# Editing a minibinder against a Chloroflexota STAS/SEC14 domain protein

The target is a STAS/SEC14 domain-containing protein from a Chloroflexota bacterium, and the starting design is a three-helix minibinder of 68 residues.

Target: MSDQAADNAQNTGSVEHVGRYVTRELIDNGRITVYHLLSIKREAVDEWITSALETFKNWPSKEPFLVIYDFLESGGLTLTPYIRKRSQELAVARPELMGRAAIVLPRTIGAQAAKMFVLISLQKSRQRRVFFTMDEALAWIRKPDNELGV

Starting design: ETAREIVVKFVEVIEKLSKELKKAVKEGDLEASEDLAFQIGFYSVAVTLIVEGLAKGKRKELEDILNN

Structure prediction before any mutation:
């Protein structure tokens, strides 16, 4: 009874605190990785990127990498030079790996500019899109694999 | 919101950031100067892409992206 009640209470799946500011969550039977950031300061960015690179390193090559980067609670978010520098490591990692990356930002002027910025692709295997809500991001990430352009 | 209105908003942000950058450079605040210069570039790229898309007749596609 108690073990089953504890399992049922974990509706968010397996959640890992990868550091002070960042959590990592697996949903849809481990198919989708979700990062939640509470800050965009350098320490938070380092927590995020280090964990994401580890996830990339271990990802099976025949499975698409589906990830959501949730910045909704990271505070007055703007894209910073440090974020661009560190996130370029993700862009060049595992270039054979297909997938989708959804970036979820608060509805701001900066987020509208980010929607244009992500159209500049540095690699062809993974698509990037910016969304204003988790619901829109999830809907896009959950699209069948045959809609990934294969 | 129309693509033209959004371009004007981005230009207004660039104007504000440019004033702040001038002040930061004059005060020798290099960390602020780097961040502000980056932000100006970020918004400038967005303006370029929207204006190029409008010149190519892609207004509806751009507005769908920018508003959704």
């Amino acid at each position: 009874m108690s073990d089953q009640a504890a399992d049922n209470a974990q509706n968010t799946g397996s959640v890992e605190h990868v550091g002070r500011y960042v959590t990592r969550e697996l949903i849809d039977n481990g198919r989708i990785t979700v990062y939640h950031l509470l800050s965009i300061k350098r320490e938070a960015v380092d927590e995020w990127i280090t964990s994401a690179l580890e996830t990339f390193k271990n990802w099976p090559s025949k499975e698409p990498f589906l990830v959501i980067y949730d910045f909704l609670e990271s505070g007055g978010l703007t894209l910073t030079p440090y974020i661009r520098k560190r996130s370029q490591e993700l862009a060049v990692a595992r270039p054979e790996l297909m997938g989708r990356a959804a970036i979820v930002l608060p509805r701001t002027i900066g987020a509208q500019a980010a929607k244009m910025f992500v159209l500049i692709s540095l690699q062809k295997s993974r698509q990037r899109r910016v969304f204003f809500t988790m619901d829109e991001a999830l809907a896009w990430i959950r699209k069948p694999d045959n809609e990934l352009g294969v | 919101e129309t693509a033209r209105e959004i371009v004007v908003k981005f230009v207004e942000v660039i104007e504000k950031l440019s004033k702040e950058l001038k002040k930061a450079v004059k005060e020798g605040d290099l960390e602020a100067s780097e961040d502000l210069a980056f932000q100006i570039g970020f918004y400038s790229v967005a303006v370029t892409l929207i204006v190029e898309g409008l010149a190519k007749g892609k207004r509806k596609e751009l507005e769908d992206i920018l508003n959704n």

The binder's second helix lies across the target, with F38 against the target's L79, T80, P81 and R84, and F42, Y43, A46, L49 and I50 along the target helix spanning I109 to I120. From the binder's first helix, F10 meets the target's I109, Q112 and A113, while the third helix and tail reach its Q112, K115 and M116.

All structures and effects here are computed, and none comes from an experiment. Every edit is on the binder, and residues numbered above 68 always belong to the target.

## Round 1: F10→Y

Our model suggests that F10→Y hinders recognition of the target. Tyrosine keeps the packing on the target's I109, Q112 and A113 and adds hydrogen bonds to Q112 and the A113 backbone, while binder Y43 loses I109. The new bonds may not repay the cost of taking a hydroxyl out of water. The starting design remains the running best.

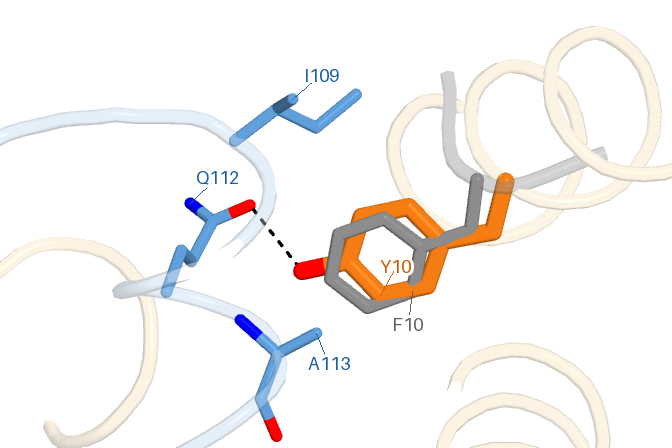
F10→Y beside target I109, Q112 and A113, with the old side chain gray, the new one orange and target residues blue. These views use one predicted model apiece and draw its polar contacts as dashes; the text goes by what most predictions agree on, which may be fewer bonds.

## Round 2: F38→I, L62→E, N68→H

Against the target, this form is predicted to perform far worse than the running best, and it is dropped. The model cannot place it reliably. The edits remove the ring lying over target L79, T80, P81 and R84, put a charge where leucine met M116, and alter the tail near K115. Any of them could be responsible.

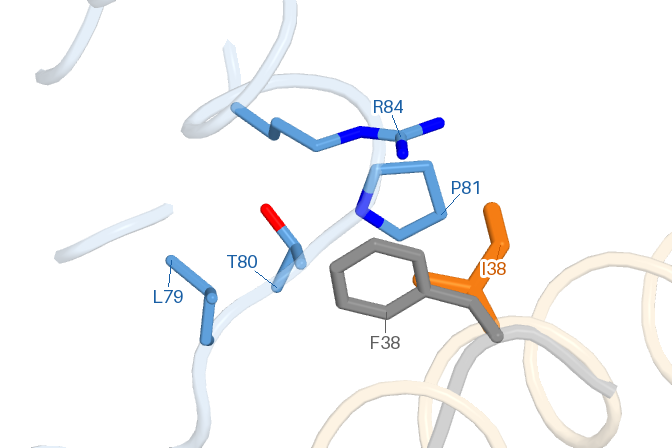
F38→I with target L79, T80, P81 and R84, the variant overlaid on the earlier pose.

## Round 3: F42→K

In the F42→K variant, the modelled interaction is weakened, so F42 stays. The phenylalanine covers target L79, A113, A114 and F117, whereas lysine keeps only F117. A charged tip probably suits this greasy patch poorly, particularly with the target's positive R84 nearby.

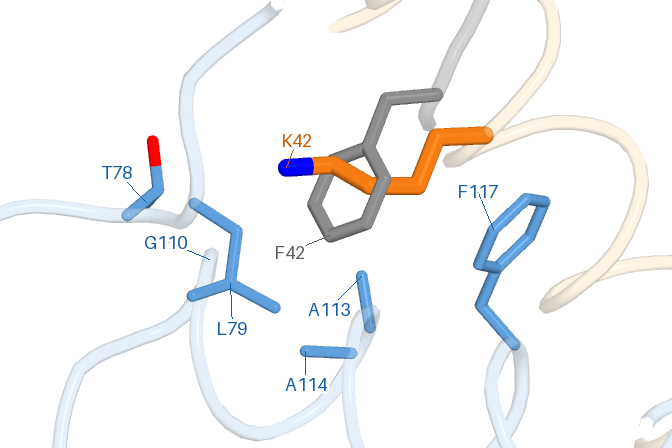
F42→K among target T78, L79, G110, A113, A114 and F117.

## Round 4: F38→E

Our model suggests that F38→E enhances recognition, making this the new running best. Glutamate gives up target L79 and T80, keeps P81 and forms a salt bridge with R84. Binder F42 shifts from L79 to R84, and Q39 loses its hydrogen bond to the L79 backbone. A long polar side chain seems to suit this spot beside the arginine, though the gain need not come from charge alone.

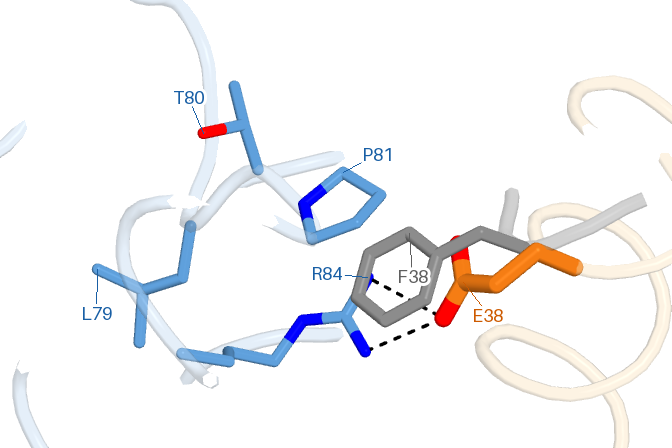
F38→E beside target L79, T80, P81 and R84.

## Round 5: E1→R, I6→Y, E38→W

This form is expected to perform far worse than the running best and is set aside. Tryptophan packs on target P81 and R84 but cannot keep the salt bridge. Binder Y6 gains I109 and Q112, R1 only grazes I109, and N67 loses a backbone hydrogen bond to R107. The added aromatic contact evidently does not compensate, but the damage cannot be assigned to one edit.

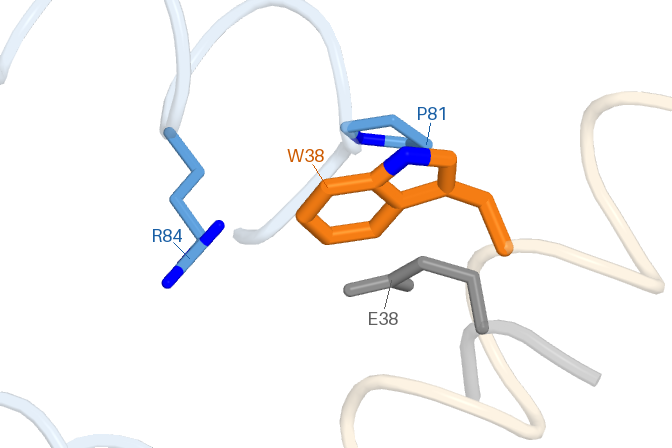
E38→W beside target P81 and R84.

## Round 6: F10→M, E38→F, L54→I

In this variant, the predicted interaction is roughly preserved, and the running best stands. Methionine covers the same target residues as F10, F38 recovers its original contacts, and position 54 stays off the interface. Since F38 alone ranks below E38, the other edits may be making up the difference.

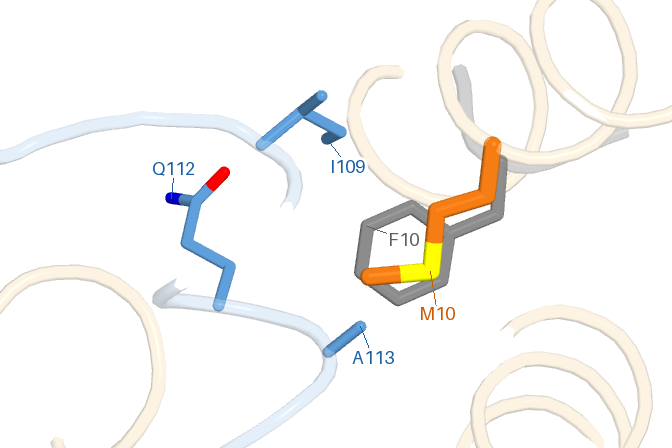
F10→M beside target I109, Q112 and A113.

## Round 7: V45→D

Our model suggests that V45→D severely hinders recognition, so valine stays. V45 only brushes target F117 and I120. Aspartate packs on R84 and F117 and forms a salt bridge with R84, while binder F42 loses R84 and A46 loses M116. The likely problem is a carboxylate pressed against a hydrophobic surface, at a cost the salt bridge cannot cover.

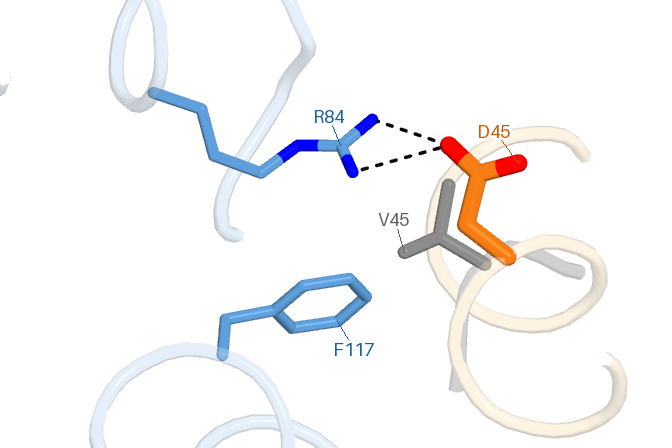
V45→D with target R84 and F117, the old binder overlaid on the new pose.

## Round 8: E1→I, F10→L, L62→K

The model has this form performing far worse than the running best, and it is discarded. No dependable pose emerges. Leucine may fit the target's I109, Q112 and A113 less well than phenylalanine, or K62 may sit badly against M116. Position 1 has little contact to lose.

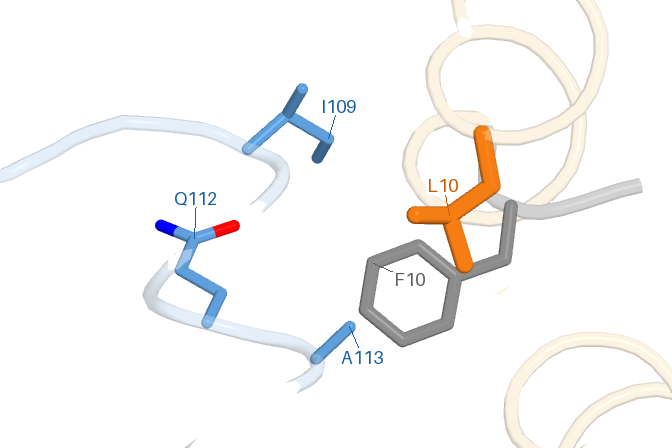
F10→L beside target I109, Q112 and A113.

## Round 9: Q39→E, F42→M, I65→F

In this variant, the computed interaction is strengthened, and all three edits enter the running best. Where I65 offered a backbone hydrogen bond to target K115, F65 packs on K115, M116 and L119. M42 keeps R84, A114 and F117 but lets go of A113, and E39 reaches P81, where Q39 had no steady contact.

Binder V45 also gains I120, and E38 now bonds to R84 through a backbone hydrogen bond. Broader nonpolar coverage is a plausible explanation, although no edit is tested alone.

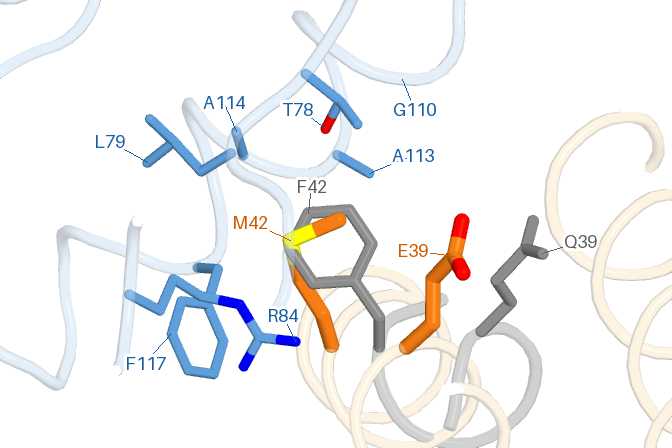
F42→M and Q39→E with target T78, L79, R84, G110, A113, A114 and F117.

## Round 10: E39→L, I50→W, F65→M

Our model suggests that these edits greatly hinder recognition, and none is kept. L39 still touches target P81 and W50 still touches M116. M65 retains L119 and forms a backbone hydrogen bond to K115, but loses the ring's packing on K115 and M116. Thinner coverage, tryptophan's bulk or the missing acid near R84 could each contribute.

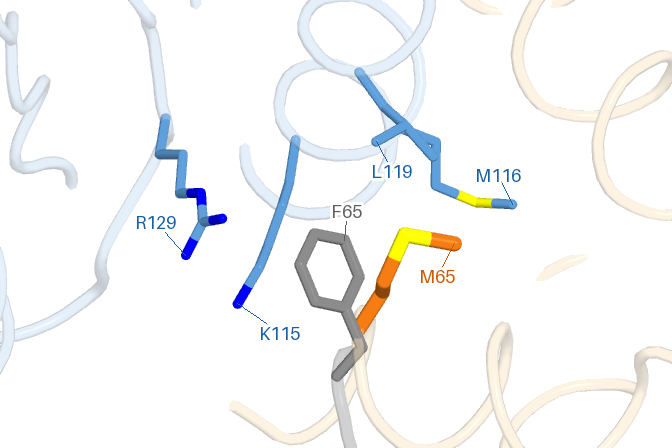
F65→M beside target K115, M116, L119 and R129.

## Round 11: E38→W, M42→L, N68→Q

This form is predicted to fall far below the running best and goes no further. W38 adds packing on target P81 and R84, L42 trades A114 for A113, and Q68 hydrogen bonds to R129. Binder L66 loses its backbone hydrogen bond to Q112. These contacts do not readily explain so large a drop, though W38 also features in round 5.

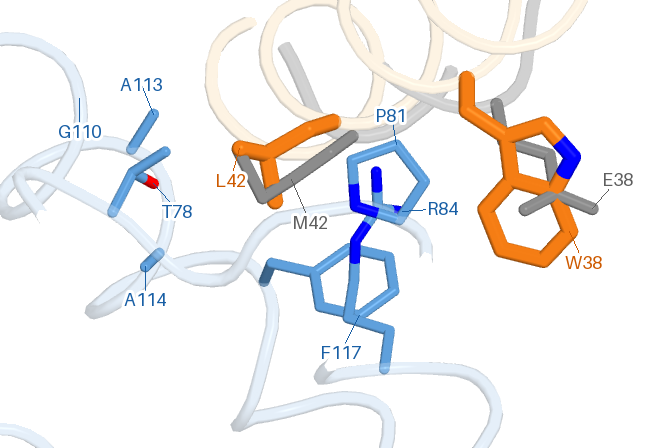
M42→L and E38→W with target T78, P81, R84, G110, A113, A114 and F117.

## Round 12: E38→M, L62→A, F65→V

Here the modelled interaction is greatly weakened, leaving the running best unchanged. M38 keeps the backbone hydrogen bond to target R84 and adds P81. A62 loses leucine's faint touch on M116. V65 packs on M116 alone, giving up L119 and holding K115 by a backbone hydrogen bond. Shrinking both third-helix residues probably leaves that patch poorly covered.

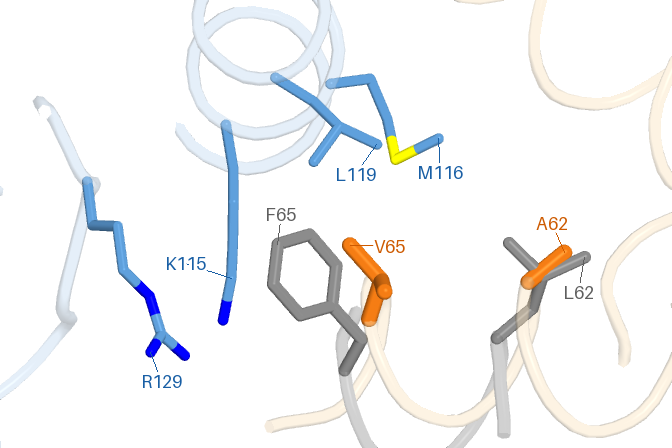
F65→V and L62→A beside target K115, M116, L119 and R129.

## Round 13: E1→Q, L54→A, N68→Q

Our model suggests that this trio hinders recognition, so it is not carried forward. Positions 1 and 68 only skim the target before and after, and 54 stays clear of it. Binder M42 loses R84, but the contacts otherwise explain little. Alanine might weaken the binder's own packing.

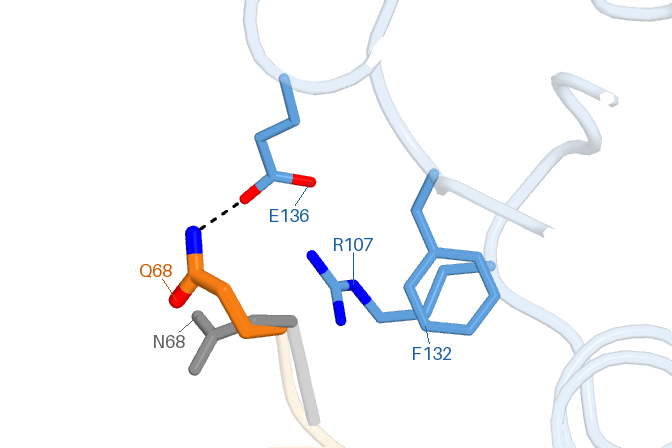
N68→Q near target R107, F132 and E136.

## Round 14: I6→V, Y43→N, L66→Y

This form is expected to perform far worse than the running best, which stays in place. Its position on the target is uncertain. N43 removes the ring covering target G110 and A113, while Y66 puts a larger side chain where leucine met M116. Both are likelier causes than trimming the peripheral I6.

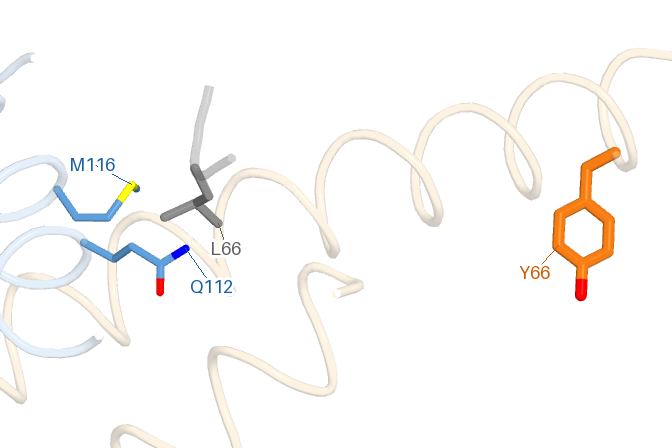
L66→Y with target Q112 and M116, the variant overlaid on the earlier pose.

## Round 15: F10→M, E39→D, N67→I

In this variant, the predicted interaction is strengthened, and it becomes the running best. D39 keeps target P81 and adds a salt bridge with R84. M10 holds Q112 and A113 but releases I109. I67 gives up asparagine's backbone hydrogen bond to R107, while binder N68 regains one to K115. The shorter acid may line up better with the arginine, but the gain belongs to the set.

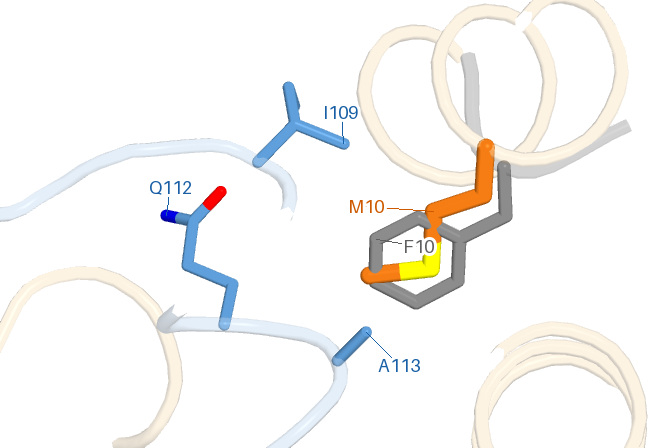
F10→M next to target I109, Q112 and A113.

## Round 16: E38→K

Our model suggests that E38→K leaves recognition about the same, so E38 is retained. Lysine keeps the backbone hydrogen bond to target R84 and packs on P81. With binder D39 now supplying the salt bridge, the charge at 38 appears to matter little.

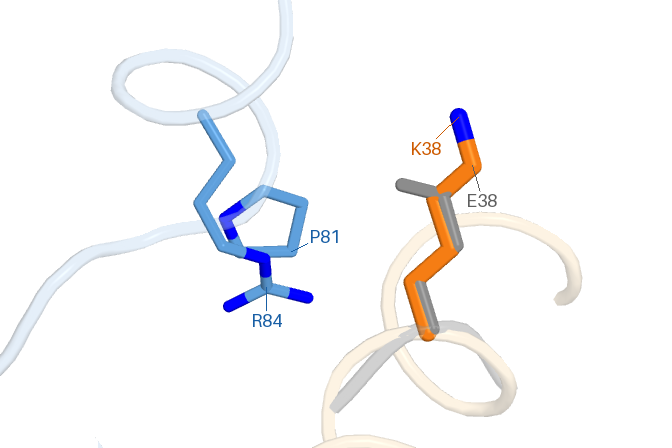
E38→K beside target P81 and R84.

## Round 17: E1→D, Y43→K, F65→E

This form is computed to perform far worse than the running best and is dropped. No reliable binding arrangement is found. Charges replace both Y43, on target I109, G110 and A113, and F65, on K115, M116 and L119. Losing those rings probably matters more than the conservative edit at the binder's tip.

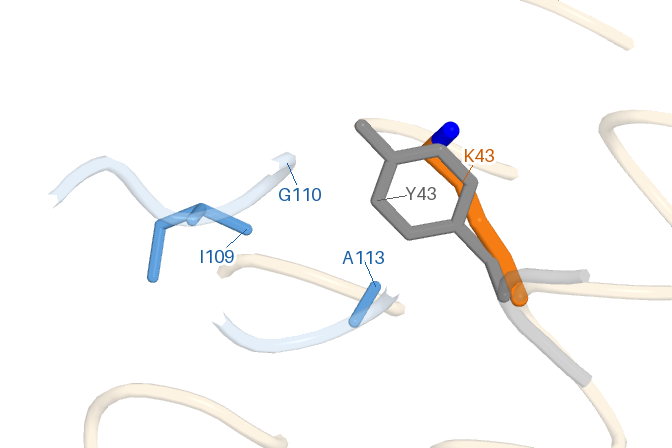
Y43→K with target I109, G110 and A113, the variant overlaid on the earlier pose.

## Round 18: M10→E

In the M10→E variant, the modelled interaction is severely weakened, so methionine stays. M10 packs on target Q112 and A113, and with glutamate the model finds no convincing pose. Together with round 1, this suggests that the site prefers a nonpolar side chain.

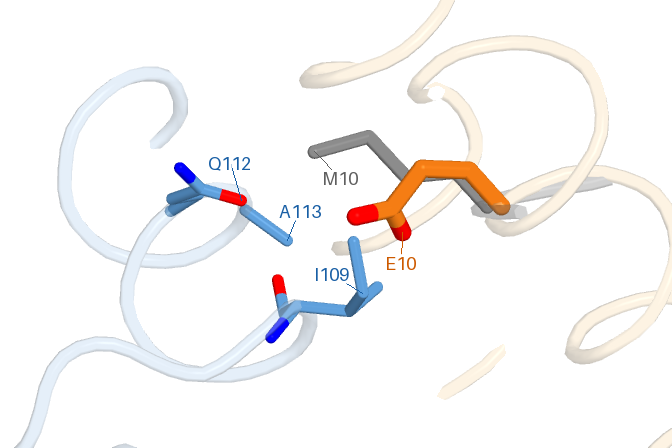
M10→E with target I109, Q112 and A113, the variant overlaid on the earlier pose.

## Round 19: M42→D, L49→I, I67→L

Our model suggests that these edits strongly hinder recognition, and they are not kept. D42 forms a salt bridge with target R84 and touches F117 but loses A114, and binder E38 loses its backbone hydrogen bond to R84. I49 keeps M116 and I120, while L67 gains a backbone hydrogen bond to R107. In light of round 3, the charge at 42 is the main suspect.

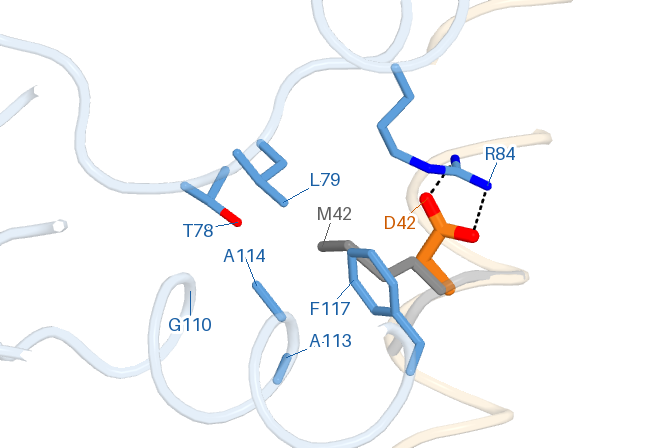
M42→D among target T78, L79, R84, G110, A113, A114 and F117.

## The overall best design

The round 15 design comes out on top, with a confidently modelled interface and a prediction far better than the start's. It carries F10→M, F38→E, Q39→D, F42→M, I65→F and N67→I.

Final design: ETAREIVVKMVEVIEKLSKELKKAVKEGDLEASEDLAEDIGMYSVAVTLIVEGLAKGKRKELEDFLIN

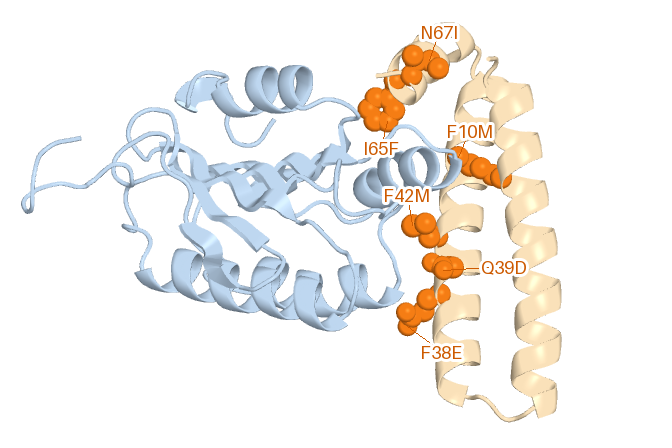
The final complex, with the target pale blue, the binder pale orange and side chains that differ from the start as orange spheres.

## What this target wants

The predictions favor nonpolar coverage of the target helix from I109 to I120. On the binder, that means methionine or phenylalanine at 10 and 42, with V45, A46, L49 and I50 along the patch formed by target A113, M116, F117 and I120. They also favor Y43 over G110 and A113, and F65 across K115, M116 and L119, although those two positions are only ever edited alongside others. Binder L66 and N68 add backbone hydrogen bonds to Q112 and K115.

Charge is favored at the edge. In the best model, binder D39 pairs with target R84, and binder E31 with the target's R42. With D39 in place, position 38 accepts either glutamate or lysine.

The clearest things to avoid are charges at binder positions 10, 42 and 45, and a hydroxyl at 10. Tryptophan at 38 and charges at 62 also fare badly, but only in combined edits. A salt bridge to R84 appears in both improved and much poorer variants, so the predictions favor making it from the rim while keeping the center hydrophobic.